Nanobody variants modelled against a DUF1292 domain-containing protein

Target sequence: MTEGHLRILGFEKETDESDESNPFYYYILDVTPGLSFITQPSDEVENGEWTVEMFEVAEIKIKDFKELSTLLEILNKNKDE

Starting nanobody, numbered sequentially like the target: EVQLVESGGGLVQPGGSLRLSCAASGYTSGLYRTGWYRQAPGKGREFVAAIYYGGYTRYADSVKGRFTISRDNSKNTVYLQMNSLRAEDTAVYYCAASHLGSSGYDYWGQGTQVTVSS

Predicted complex (target, then binder):
Amino acid sequence: MTEGHLRILGFEKETDESDESNPFYYYILDVTPGLSFITQPSDEVENGEWTVEMFEVAEIKIKDFKELSTLLEILNKNKDE
Amino acid sequence: EVQLVESGGGLVQPGGSLRLSCAASGYTSGLYRTGWYRQAPGKGREFVAAIYYGGYTRYADSVKGRFTISRDNSKNTVYLQMNSLRAEDTAVYYCAASHLGSSGYDYWGQGTQVTVSS
């Protein structure tokens, strides 16, 4: 999926400046405490294709915008306040 | 609270090797990155290396090819393997870590001294 897709889904850009000479960014979406989605670092993206991972559950990887959009709708509809 | 404890520092000759360890304890769930910084006498603190959730690594240009960062999740420990050490690597090495979404590093260790001298 693209950065435009990530922004449509409500992902926020985070910039990492640990090495001030070589900064990078990634995207994060917090659904609820303990459930977040993240992307790979910007300099690890190949051919403009972003992959979304479930934080601390790296086996869950999503590349398709429609699949992630559907998943987020289900999660947001069914999460507690 | 996360507590970070560094170990493995010491005195070594130029060209030698050391392995630093950073053991994390406390509430370690949600840690996104763990890294190493160093501070030489009279200088500012300098980025050395970091390892991220998902296994991505970063290295300062001055240590690329000589230092390797790694992680053992079963021990909540991050390692810095330092090879081909030089006098300019002499510093106090600090471990630092942060949770996902933090703009900076939330936790810092006490530091371990590395001295490279003949």

No binding was measured; all structures and outcomes described here are computational predictions.

The Y32I/G101R variant was compared with the starting design, and its predicted binding was better. In CDR1, Y32 had packed against target Y26, whereas I32 also reached target I38 and F55. In CDR3, G101 had made little contact, whereas R101 lay against target I28 and formed salt bridges with E12, E14 and D30. A positive charge plausibly suited this acidic patch, although the gain could not be assigned to either mutation alone. Both were carried forward in the incumbent, the best design so far.

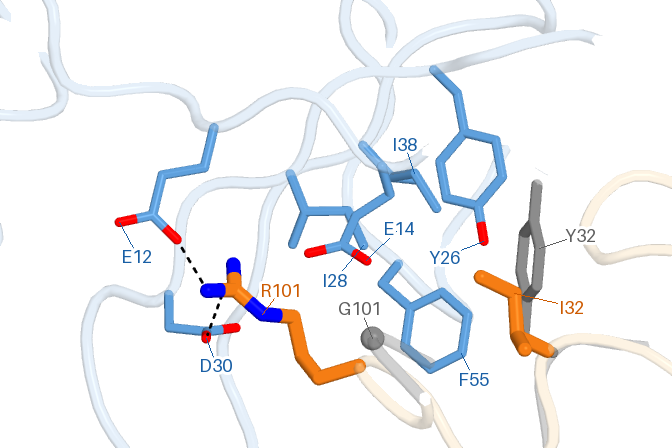
Y32I and G101R near target E12, E14, Y26, D30, I38 and F55, with old side chains in gray, new ones in orange and target residues in blue. Each close-up shows one of several predicted models, with close polar atoms joined by dashes; the discussion ignores those that don't recur across predictions.

The binder was next modified by L100I in CDR3, and its predicted affinity held about steady. Both isomers packed against target I28 and F55, suggesting that this hydrophobic patch tolerated either branching pattern. The incumbent kept L100.

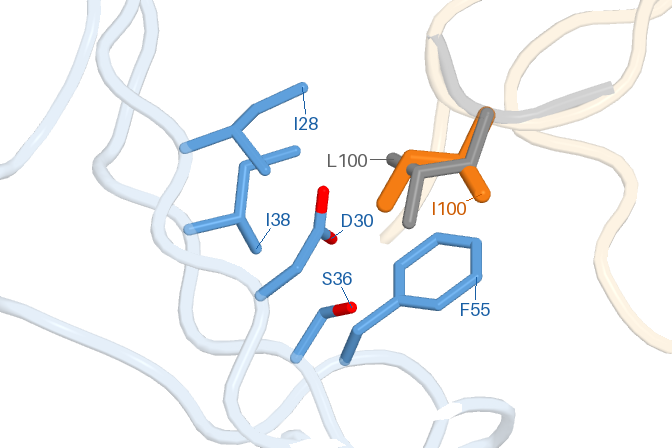
L100I beside target I28 and F55.

With G30S and L100Y, predicted affinity fell sharply. The backbone hydrogen bond from CDR1 residue G30 to target E56 disappeared, and binder I32 lost contact with target F55. Y100 preserved the leucine's packing and added hydrogen bonds to target D30 and S36, but these did not rescue the pair, and neither mutation was kept.

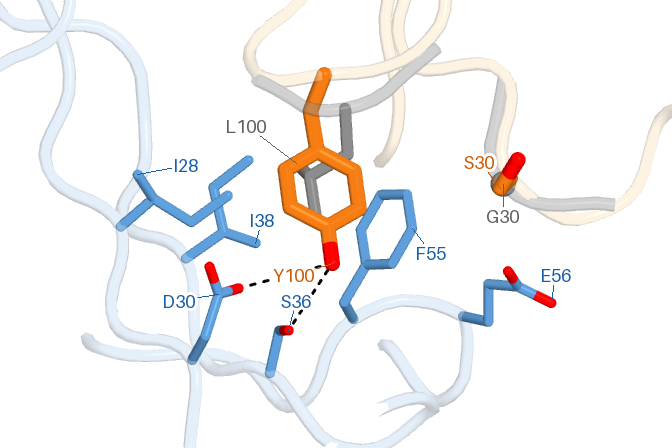
G30S and L100Y near target I28, D30, S36, F55 and E56.

The effect of L31Y with L100W was to reduce predicted binding. CDR1 residue 31 only grazed target F55 and E56 as either leucine or tyrosine. W100 extended the packing from target I28 and F55 to D30 and S36. The contacts did not explain the decline, and the pair was discarded.

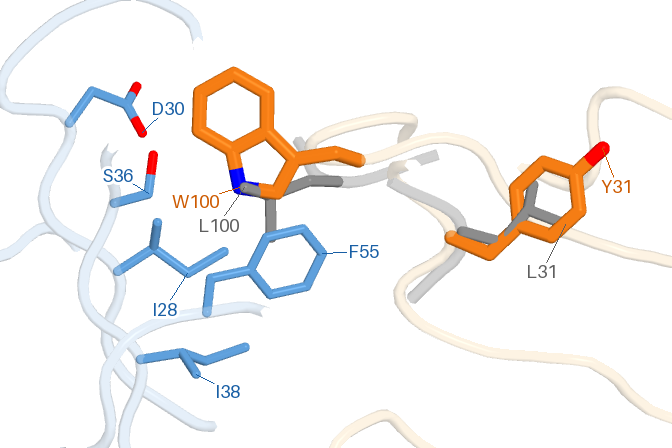
L31Y and L100W, with target I28, D30, S36 and F55.

The L31P/L100D variant was predicted to bind far worse than the incumbent. P31 remained peripheral, while D100 gave up the packing on target I28 and F55 and found no stable partner. Binder I32 also lost target I38. A carboxylate probably suited neither the hydrophobic patch nor its acidic surroundings, though proline may also have distorted CDR1.

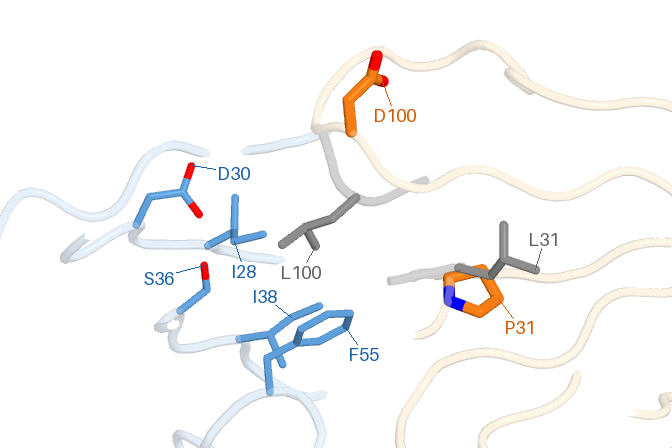
L31P and L100D, with target I28, D30, I38 and F55.

When CDR2 was modified by Y56V and R58E, predicted affinity dropped steeply. Y56 had packed against target Q40, P41 and E44 and hydrogen-bonded to E53. R58 had rested on target F24 and P41 and formed salt bridges with D43 and E44. The variant could not be placed reliably on the target, so its contacts were unknown. Charge repulsion and loss of the aromatic ring were both plausible causes.

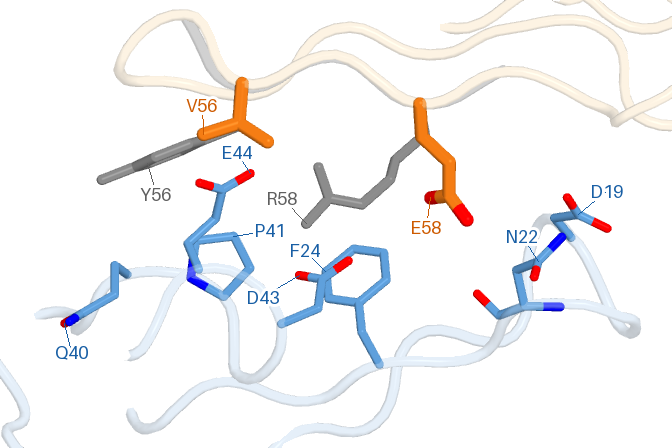
Y56V and R58E laid onto the earlier design's pose, near target F24, Q40, P41, D43 and E44.

With R101Y, the binder's predicted affinity fell. Tyrosine still packed against target I28 and both touched and hydrogen-bonded to D30, but the salt bridges to E12, E14 and D30 were gone. Binder I32 also lost target F55. This single mutation suggested that the acidic cluster favored a charged partner, and R101 was retained.

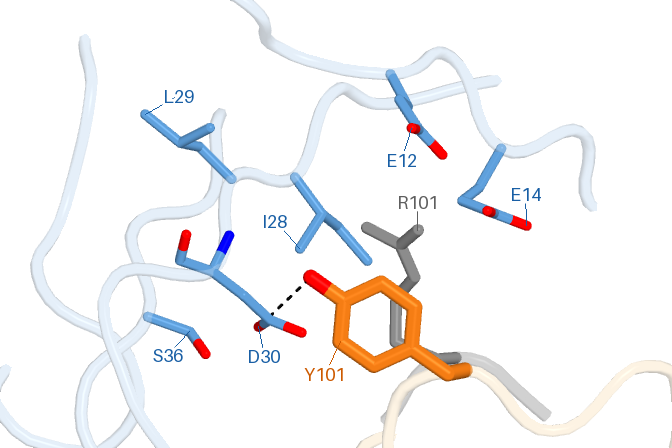
R101Y near target E12, E14, I28 and D30.

L100G weakened modelled binding relative to the incumbent. Removing the side chain eliminated its packing on target I28 and F55. Binder R101 also lost its salt bridges to target E12 and E14, and binder I32 lost target I38. The leucine may therefore have helped position its neighbors as well as covering hydrophobic surface.

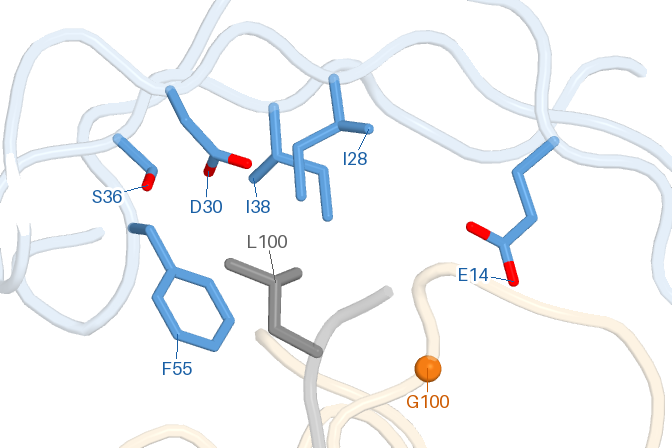
L100G near target E14, I28, I38 and F55.

The Y53W variant, in CDR2, was predicted to bind better. Y53 had packed against target I38, T39 and F55 and hydrogen-bonded to the T39 backbone. Tryptophan kept that bond and the I38 and F55 contacts, and traded packing on T39 for Y26 and P41. Its larger ring apparently spanned this mostly hydrophobic surface more fully. This variant became the incumbent.

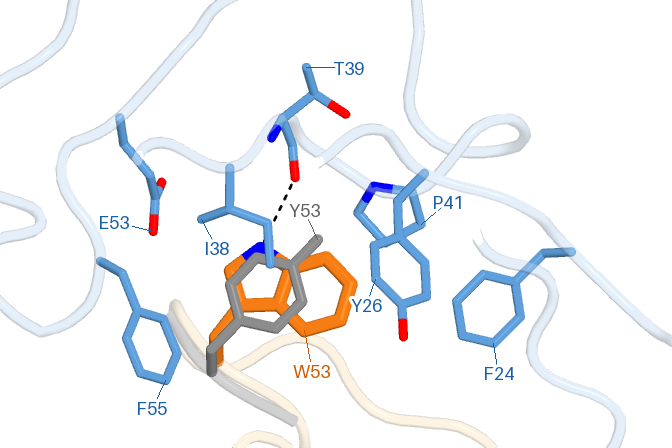
Y53W among target Y26, I38, T39, P41 and F55.

The adjacent CDR2 position was modified by Y52F, and predicted affinity rose. Removing the hydroxyl cost the hydrogen bonds to target D16 and S18, but the ring still packed against D16 and F24. Binder W53 now reached target F24 too, while binder S29 lost its hydrogen bond to target E56. Closer aromatic packing may have outweighed these polar losses. F52 was carried forward.

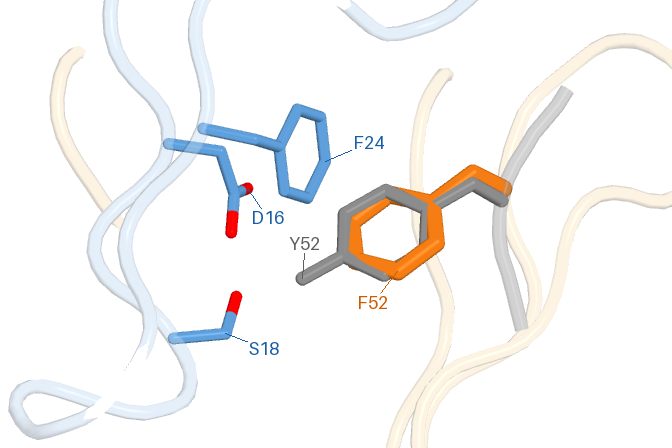
Y52F beside target D16, S18 and F24.

With I32L and R33L in CDR1, predicted affinity fell substantially. L32 kept target Y26 but lost I38 and F55. R33 had formed a salt bridge with target D16 and a hydrogen bond with Y26, whereas L33 only packed against F24. The binder also shifted on the target. The separate effects of the two mutations were unresolved, and neither was adopted.

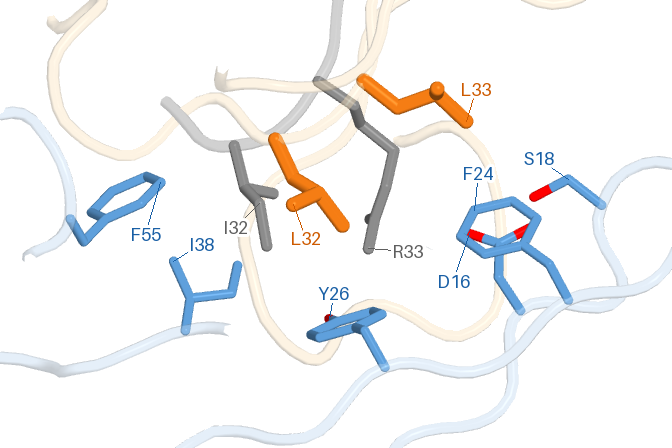
I32L and R33L near target D16, F24, Y26, I38 and F55.

The effect of W53I was a large reduction in computed binding. Isoleucine touched only target F55 and E56, giving up the tryptophan's packing on F24, Y26, I38 and P41 and its hydrogen bond to the T39 backbone. Binder R33 also lost its bond to target Y26. Hydrophobicity without the broad ring seemed insufficient here.

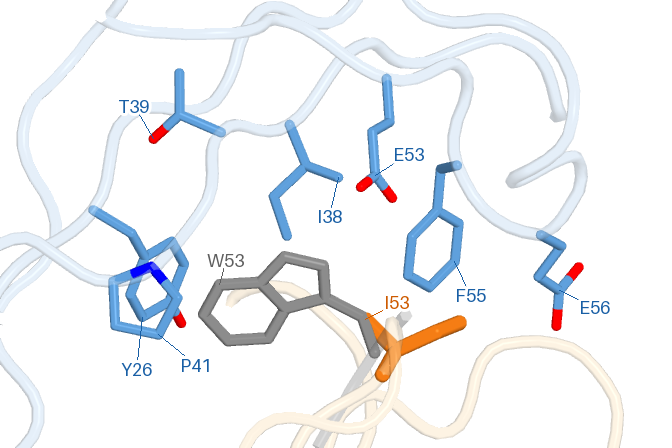
W53I near target Y26, I38, T39, P41, F55 and E56.

The R33K variant was predicted to bind worse than the incumbent. Lysine preserved the salt bridge to target D16 but not the hydrogen bond to Y26. Arginine's branched guanidinium group was probably better able to engage both residues at once, and it was kept.

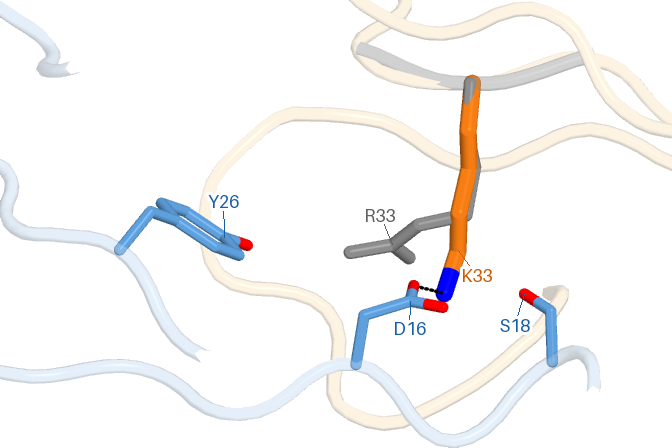
R33K near target D16, S18 and Y26.

When the same position was modified by R33I, predicted affinity dropped markedly. Isoleucine made neither of the arginine's polar interactions and merely brushed target D16 and S18. Binder W53 also lost target F24, Y26 and its bond to the T39 backbone. The larger penalty than with lysine suggested that the charge mattered, perhaps partly by holding nearby contacts in place.

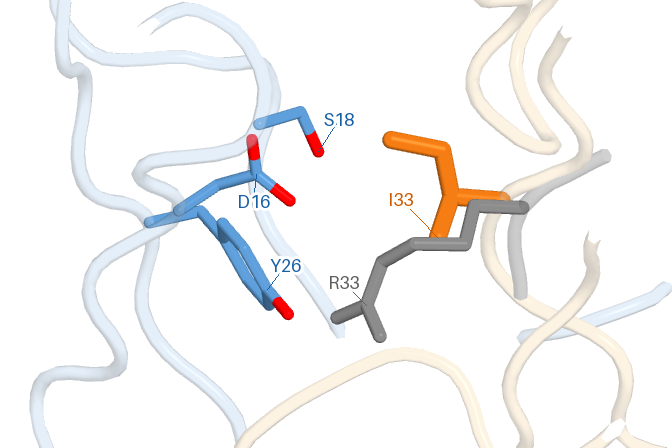
R33I near target D16, S18 and Y26.

With W53M and R101K, modelled affinity fell far below that of the incumbent. Of the tryptophan's contacts, methionine retained only target F55. K101 kept the packing on target I28 and the salt bridges to E12 and D30, but lost E14. The contact losses were greater at position 53, although neither mutation was tested alone.

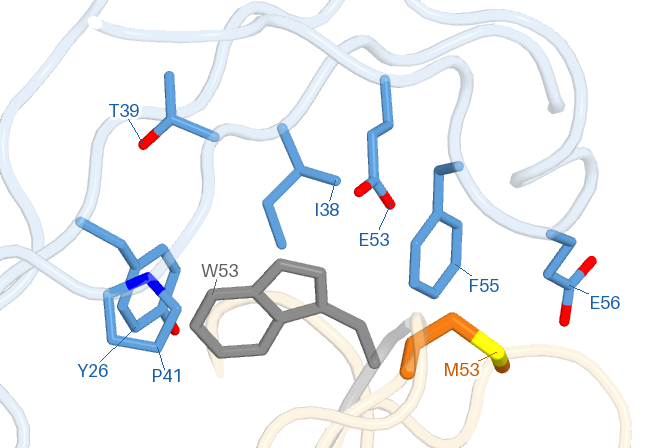
W53M near target Y26, I38, T39, P41 and F55.

The reversion W53Y greatly reduced predicted binding. Now alongside binder F52, tyrosine packed against target I38, E53 and F55 and hydrogen-bonded to the backbone of M54 instead of T39. It missed target F24, Y26 and P41, and binder Y56 lost its bond to target E53. Aromatic character alone apparently could not replace the reach of tryptophan.

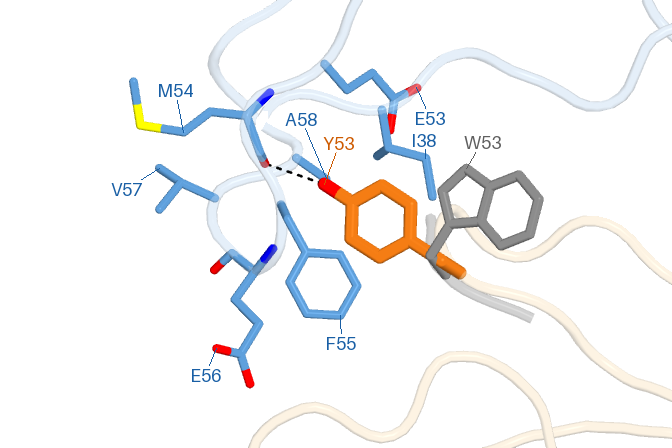
W53Y near target I38, E53, M54 and F55.

The G54Y variant, in CDR2, was predicted to bind worse. Glycine had scarcely touched the target, whereas tyrosine packed against target I38, E53 and A58 and hydrogen-bonded to the M54 backbone. However, binder I32 and W53 both lost target F55, and binder R33 lost its bond to target Y26. The added bulk may have displaced more valuable contacts, and G54 was kept.

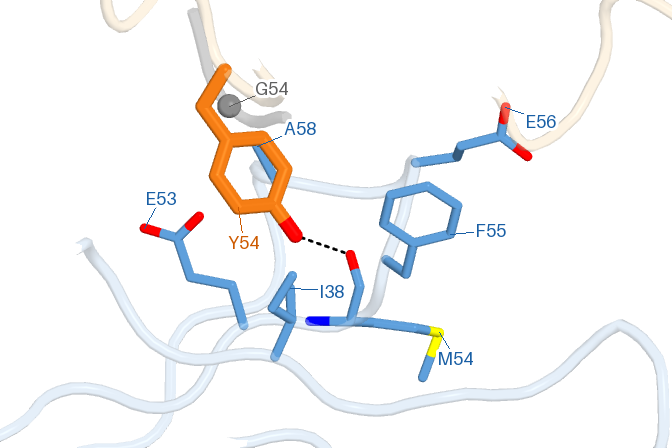
G54Y near target I38, E53, M54 and A58.

The best design overall carried Y32I, Y52F, Y53W and G101R. It was predicted to bind far better than the starting nanobody, and its interface was modelled with confidence.

Final sequence: EVQLVESGGGLVQPGGSLRLSCAASGYTSGLIRTGWYRQAPGKGREFVAAIFWGGYTRYADSVKGRFTISRDNSKNTVYLQMNSLRAEDTAVYYCAASHLRSSGYDYWGQGTQVTVSS

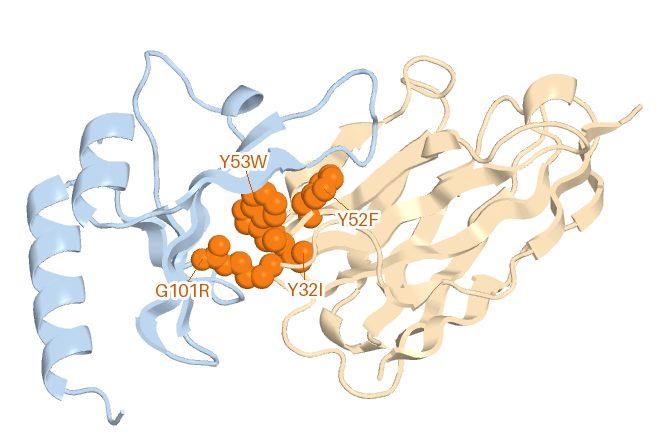
The final complex, with the target in pale blue, the binder in pale orange and side chains that differ from the start as orange spheres.

Overall, the predictions favored a binder that covered the target's hydrophobic surface and met the surrounding acidic residues with arginines. The packing called for tryptophan at binder position 53, across target F24, Y26, I38, P41 and F55; phenylalanine at 52, against F24; and leucine or isoleucine at 100, against I28 and F55. Arginine was preferred at binder position 33, facing target D16 and Y26, and at 101, facing E12, E14 and D30. Binder I32 on the hydrophobic surface, Y56 against target Q40 and P41, and R58 against target D43 and E44 also belonged to the favored interface, though they were changed only in pairs.

The predictions argued against smaller side chains at binder position 53, lysine or isoleucine at 33, tyrosine at 101, glycine at 100 and added bulk at 54. Paired mutations also cautioned against acidic residues at 58 or 100 and aromatic rings at 100. Extra contacts were no guarantee of better predicted binding, particularly when existing packing and polar interactions were lost in exchange.